Substitutions in a minibinder against protease synthase and sporulation negative regulatory protein PAI 1

The target was protease synthase and sporulation negative regulatory protein PAI 1, from Ignavibacteriota.

Target sequence: MKLLTEINIREWTKSDFPIVKNILLTTWKDAYSFIPLNDIEKYFNDFYSDIRLIEMFNDPFSKGLLAEVDSVPVGWMKLFDNIIEKKLYVSSLYVLPGYQGYGIGKKLLNYAYSTAKEKHYNKVWLGVMKQNVKSLEWYIKLGFVFIKEEPFQMGATTVSHLIGYKNIS

Starting minibinder sequence: MVFFFFYYGNLGYSDYFEEAMYRLAELLANSPKYKDIDAEDFLKWLREQRKKLSPREFYNLLYDLFQILESN

All structures and binding outcomes here were computed, and none was measured in an assay.

Following M1Q, Y59V and E70Y, predicted binding was reduced, so the starting design remained the current lead. In binder helix 3, Val59 still touched target Pro60 and Phe61 but lacked the tyrosine's hydrogen bonds to Asp81 and Lys119. Binder Tyr70 gave up a salt bridge to target Lys86. New hydrogen bonds from binder Gln1 apparently did not compensate.

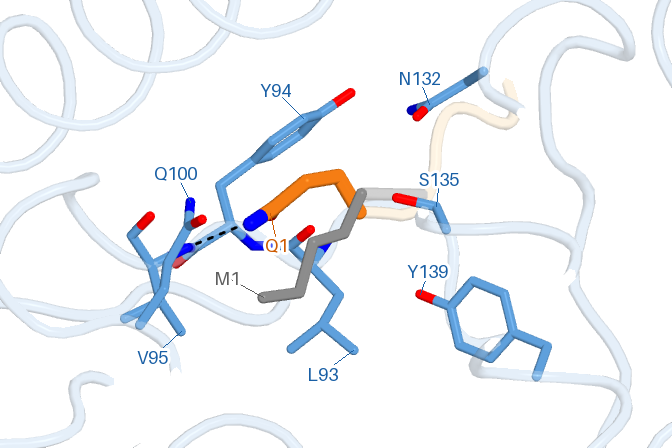
M1Q is shown near target Tyr94, Val95 and Ser135, with the old side chain gray, the new one orange and target residues blue. Dashes in these pictures mark polar contacts in a single prediction; some don't hold up in repeat predictions, and the text doesn't count them.

Predicted binding with Y13N, Y16L and P55F worsened greatly. In binder helix 1, Asn13 lost the tyrosine's contact with target Asn58 through Phe61, and Leu16 could not hydrogen-bond to target Asn82. Binder Phe55 still met target Pro60, making helix 1 the likelier source of trouble.

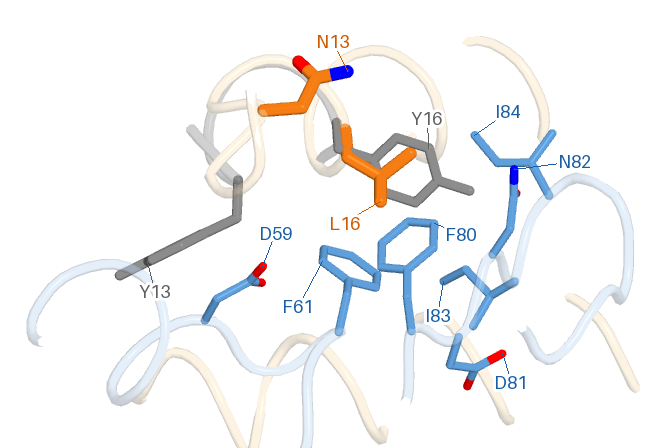
Y16L and Y13N are shown with target Asp59, Phe61, Phe80 and Asn82.

Y8F, G9E and Y16R: computed binding improved over the current lead, and all three were carried forward. In the binder's opening loop, Phe8 settled against target Phe61, Phe80, Asn82 and Ile84, where tyrosine had only grazed Phe80. Binder Glu9 added a salt bridge to target Lys78 and a hydrogen bond to Ser91, while binder Arg16 paired with target Asp59. Charge pairs around a greasy patch plausibly helped, though no substitution was tested alone.

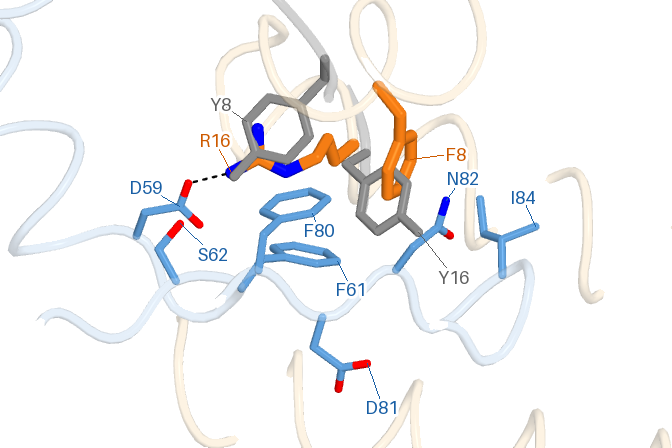
Y16R and Y8F are shown with target Asp59, Phe61, Phe80 and Ile84.

Following R16Q, F66L and E70V, modelled binding was sharply reduced. Neutral side chains at binder positions 16 and 70 removed the salt bridges to target Asp59 and Lys86. Binder Leu66 reached only target Ile83, whereas phenylalanine had also covered Ile84, and the binder shifted.

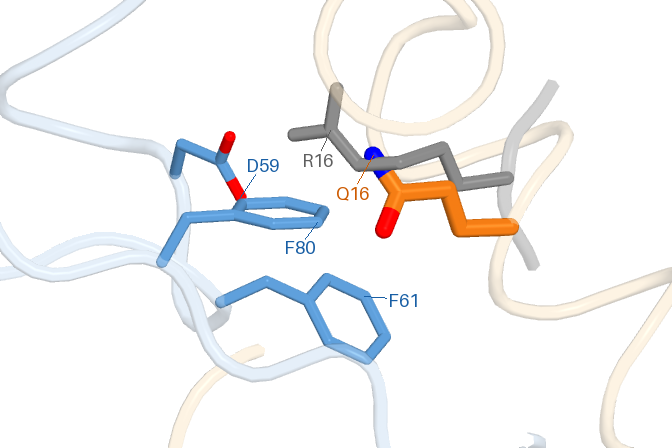
R16Q is shown with target Asp59, Phe61 and Phe80.

Predicted binding with F8H, E9R, Y13N and Q67T worsened greatly. The binder moved, its more polar His8 left the patch around target Phe80, and its residues 9, 13 and 67 made no lasting contact. Binder Arg9 also carried the same charge as target Lys78, the glutamate's former partner.

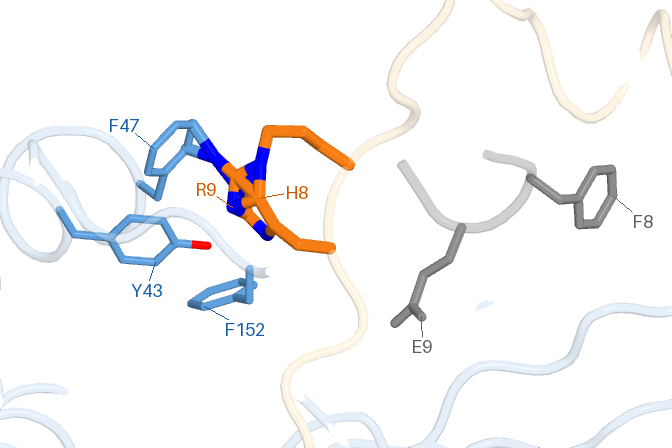
F8H and E9R are shown near target Tyr43, Phe47 and Phe152, with the old binder overlaid on the new pose.

R56Y, Y59K and E70L: computed binding deteriorated severely versus the current lead. This mutant could not be placed reliably, so its contacts were unknown. The replaced helix 3 residues had supplied hydrogen bonds to target Pro60, Asp81 and Lys119 and a salt bridge to Lys86, and changing them together may have unseated the helix.

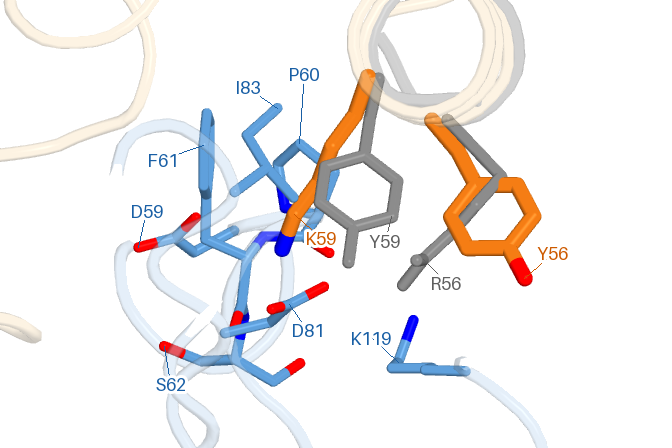
Y59K and R56Y are shown on the earlier design's pose, near target Pro60, Asp81 and Lys119.

Following F6K, Y13F, P55K and F66I, predicted binding was much reduced. Binder Phe13 lost target Phe61, binder Lys55 only brushed target Asn58 and Pro60, and binder Ile66 lost target Ile84. Binder position 6 had no stable contact before or after. Thinner packing along both helices was a plausible cause.

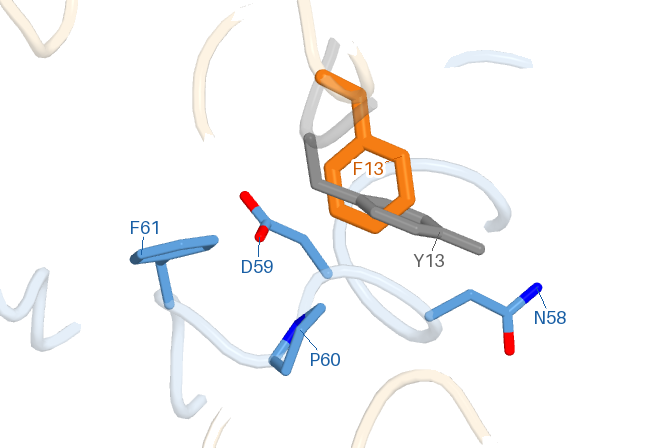
Y13F is shown with target Asn58, Asp59, Pro60 and Phe61.

Modelled binding with F17S, Y59H, F66W and E70Y worsened greatly, and no dependable structure of the complex emerged. The three replaced binder rings had covered target Pro60, Phe61, Ile83 and Ile84. Disturbing that nonpolar cover may have mattered, but there were no new contacts to check this against.

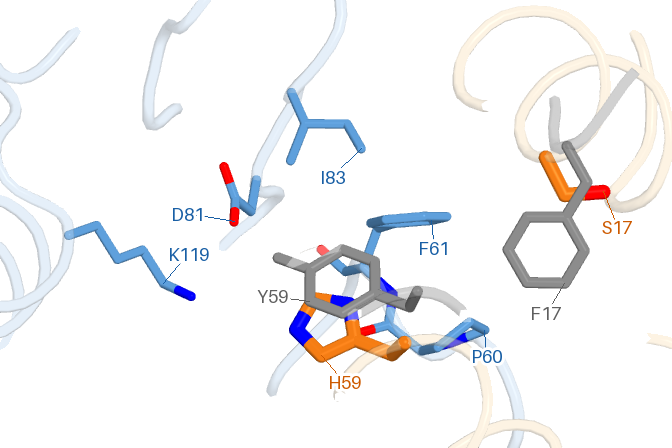
Y59H and F17S are shown with target Pro60, Phe61, Asp81 and Ile83.

V2K, E9K, R23Y and E70T: predicted binding fell far below that of the current lead. Binder Lys9 lost the links to target Lys78, Phe80 and Ser91, and in the shifted complex binder Phe8 shed much of its packing. Binder Tyr23 still met target Ile84, binder Thr70 hydrogen-bonded to target Lys86, and binder Lys2 stayed unengaged. The losses pointed toward the opening loop.

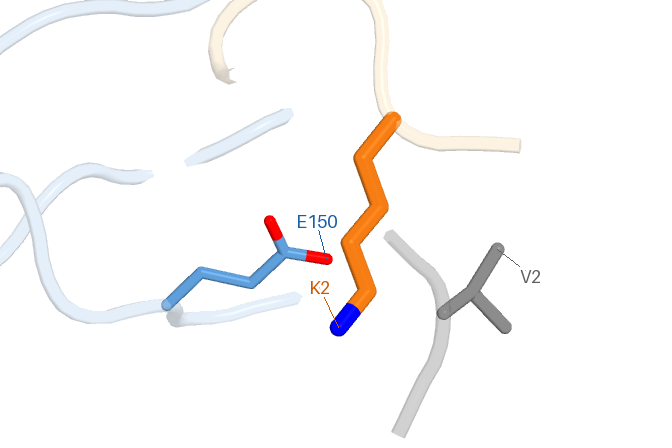
V2K is shown near target Glu150, with the old binder overlaid on the new pose.

Following F5A, D41E, K51E and E70T, predicted binding was enhanced, and this mutant became the current lead. Binder Thr70 exchanged the salt bridge to target Lys86 for a hydrogen bond, and binder Phe6 gained contact with target Ile163. Binder position 5 in the loop and positions 41 and 51 in helix 2 had no persistent contacts before or after, so the interface did not clearly explain the gain.

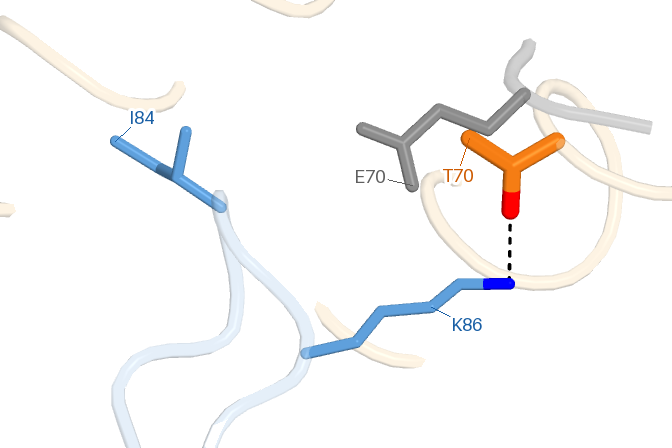
E70T is shown with target Ile84 and Lys86.

Computed binding with V2R, F8W, E9G and N10Y held about level, and the mutant was not kept. Binder Trp8 covered the same patch as phenylalanine, suggesting room for a larger ring. Binder Gly9 lost the bonds to target Lys78 and Ser91, and binder Arg2 lost a backbone hydrogen bond to target Tyr94. New packing of binder Tyr10 against target Phe47 may have offset this.

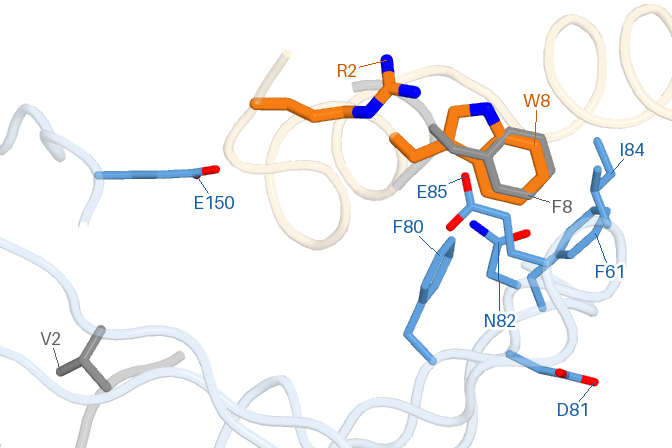
V2R and F8W are shown near target Phe61, Phe80 and Glu150, with the old binder overlaid on the new pose.

R50H and F66V: modelled binding deteriorated versus the current lead. Binder position 50 in helix 2 remained out of contact, while the small Val66 left target Ile83 and Ile84 for Lys86 as the binder shifted. Like leucine and isoleucine, valine seemed unable to span both target isoleucines.

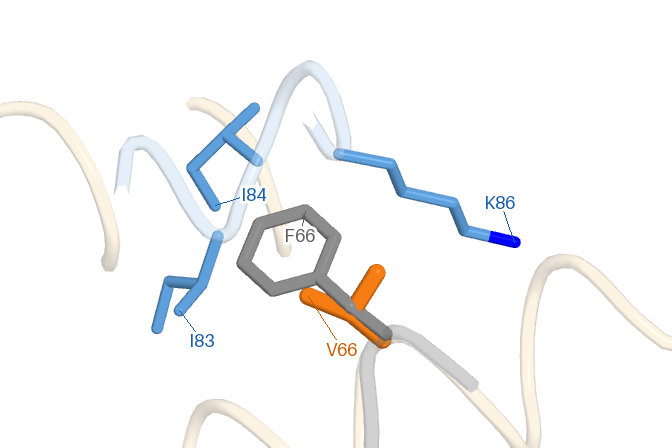
F66V is shown with target Ile83, Ile84 and Lys86.

Following E9K and A20V, predicted binding was essentially unaltered, and the current lead stayed. Binder Lys9 again lost the glutamate's contacts, and binder Phe8 again loosened. In binder helix 1, Val20 reached target Phe61 as well as Ile84, perhaps compensating. Charge reversal at position 9 was therefore not always costly.

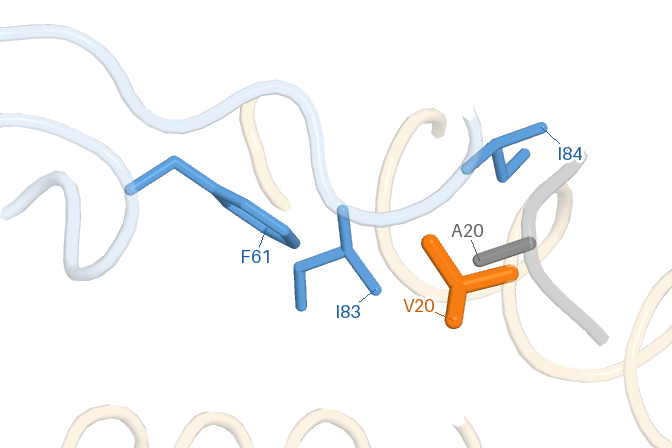
A20V is shown with target Phe61, Ile83 and Ile84.

Predicted binding with V2K, F8M, R16K and Y63H worsened. The binder moved, its flexible Met8 found no stable contact, and its Lys2 lost the backbone bond to target Tyr94. Binder His63 kept its packing but lost the hydrogen bond to the backbone of target Lys119. Binder Lys16 preserved the salt bridge to target Asp59, making it a less likely culprit.

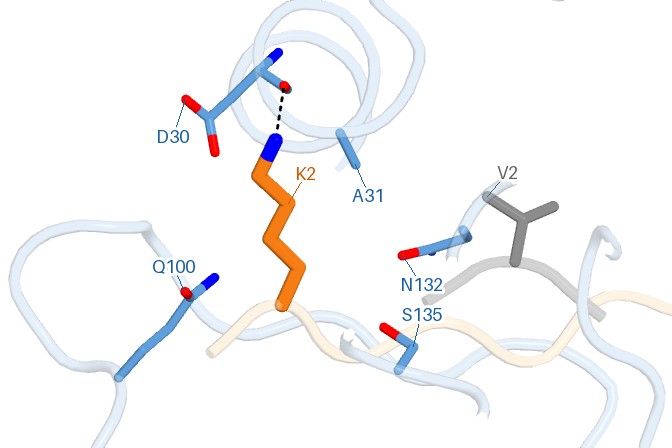
V2K is shown near target Asn132 and Ser135, with the old binder overlaid on the new pose.

G12S and F17V: computed binding improved over the current lead, and both substitutions were kept. Binder Ser12, in the loop, made no lasting contact, and Val17 in helix 1 retained target Phe61 but lost Pro60. The binder repositioned, however, bringing its Phe4 against target Pro151 and its Ala5 backbone into hydrogen bonds with target Tyr89 and Glu150. The benefit may thus have been indirect.

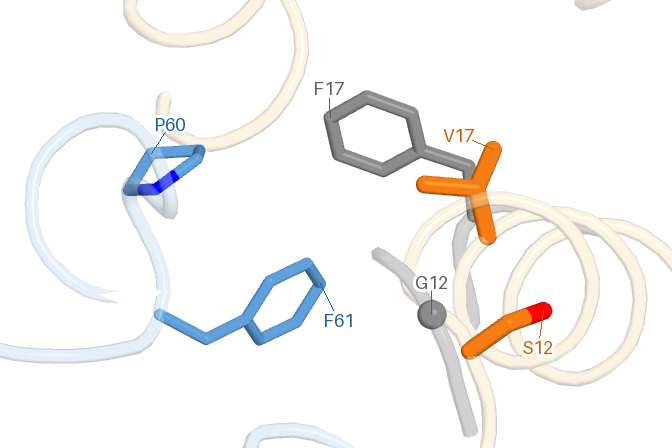
F17V and G12S are shown with target Pro60 and Phe61.

Following F8I, E9N, E19K and Y63D, modelled binding was greatly reduced. Binder Ile8 and Asn9 disengaged, and the new contacts at binder positions 4 and 5 vanished. Binder Asp63 formed a salt bridge with target Lys119, but sacrificed ring packing and sat near the like-charged target Asp81. Binder position 19 only skimmed target Ile84 in either form.

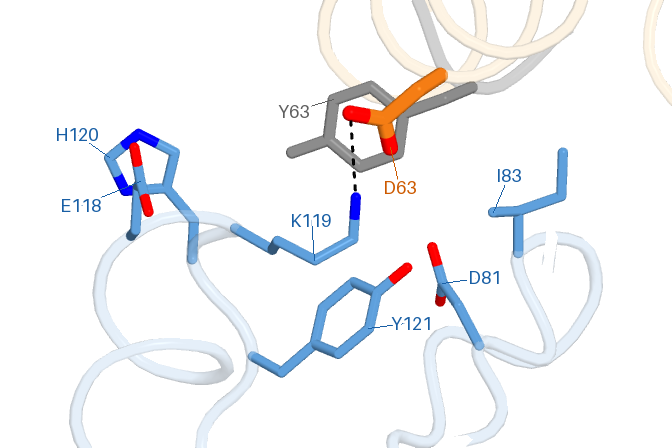
Y63D is shown with target Asp81, Ile83, Lys119 and Tyr121.

Predicted binding with A5Y, F8Q, Y59F and T70W worsened. Binder Phe59 kept its packing but, lacking a hydroxyl, lost the hydrogen bonds to target Asp81 and Lys119. In the shifted complex, binder Tyr5 lost the backbone bonds to target Tyr89 and Glu150, and binder Trp70 the bond to target Lys86. Binder Gln8 covered less of the nonpolar patch. Any of these could have contributed.

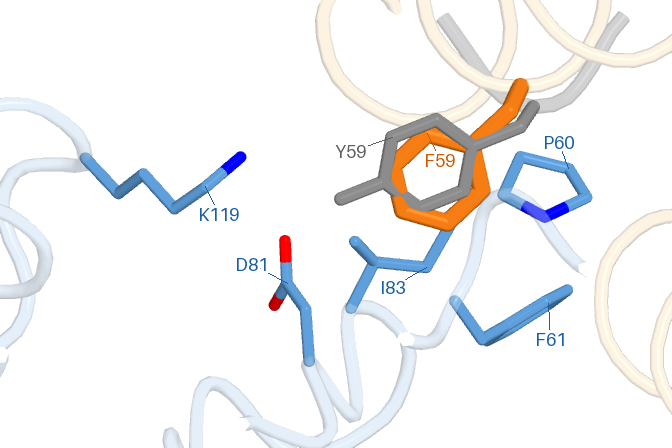
Y59F is shown with target Pro60, Phe61, Asp81 and Lys119.

F4Y, R23Y and L28V: computed binding deteriorated versus the current lead. Binder Tyr4 moved from target Glu150 and Pro151 to Thr27, Ala31 and Tyr94, and binder Ala5 traded its bonds with target Tyr89 and Glu150 for one with Leu93. Binder Tyr23 stayed against target Ile84 and binder Val28 made no regular contact, so the rerouted loop seemed the likeliest cause.

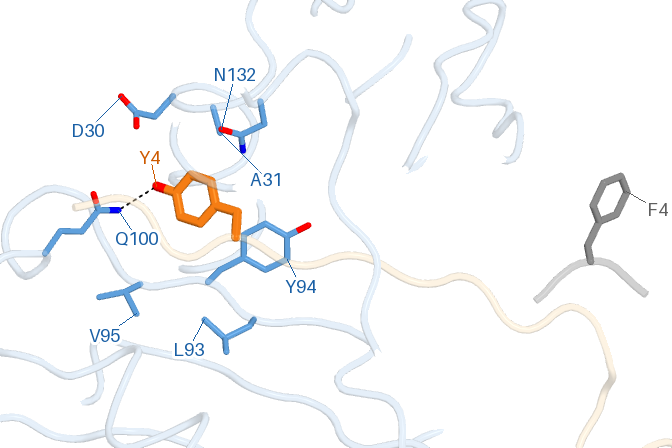
F4Y is shown near target Ala31, Tyr94 and Gln100, with the old binder overlaid on the new pose.

The best design overall carried F5A, Y8F, G9E, G12S, Y16R, F17V, D41E, K51E and E70T. It was predicted to bind far better than the start, with a confidently modelled interface.

Final sequence: MVFFAFYFENLSYSDRVEEAMYRLAELLANSPKYKDIDAEEFLKWLREQREKLSPREFYNLLYDLFQILTSN

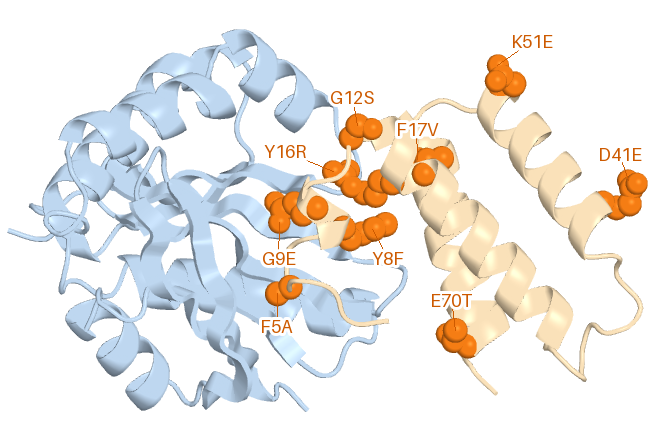
The final complex is shown with the target pale blue, the binder pale orange and side chains that differ from the start as orange spheres.

The predictions favored aromatic cover over target Pro60, Phe61, Phe80, Ile83 and Ile84. On the binder, that meant phenylalanine or perhaps tryptophan at position 8, phenylalanine at 66, and tyrosines at 13, 59 and 63, the last two also providing hydrogen bonds. Around this core, they favored a positive residue at binder position 16 facing target Asp59 and a hydrogen-bonding residue at 70 facing target Lys86. Binder Glu9 suited target Lys78 but was dispensable in some combinations. Alanine at binder position 5 and valine at 17 sufficed, with the loop backbone bonded to target Tyr89 and Glu150.

The predictions disfavored smaller or charged replacements for the core rings, loss of the tyrosine hydroxyls, and an acidic side chain beside target Asp81. Because every mutant combined substitutions, these preferences remained inferences about individual positions.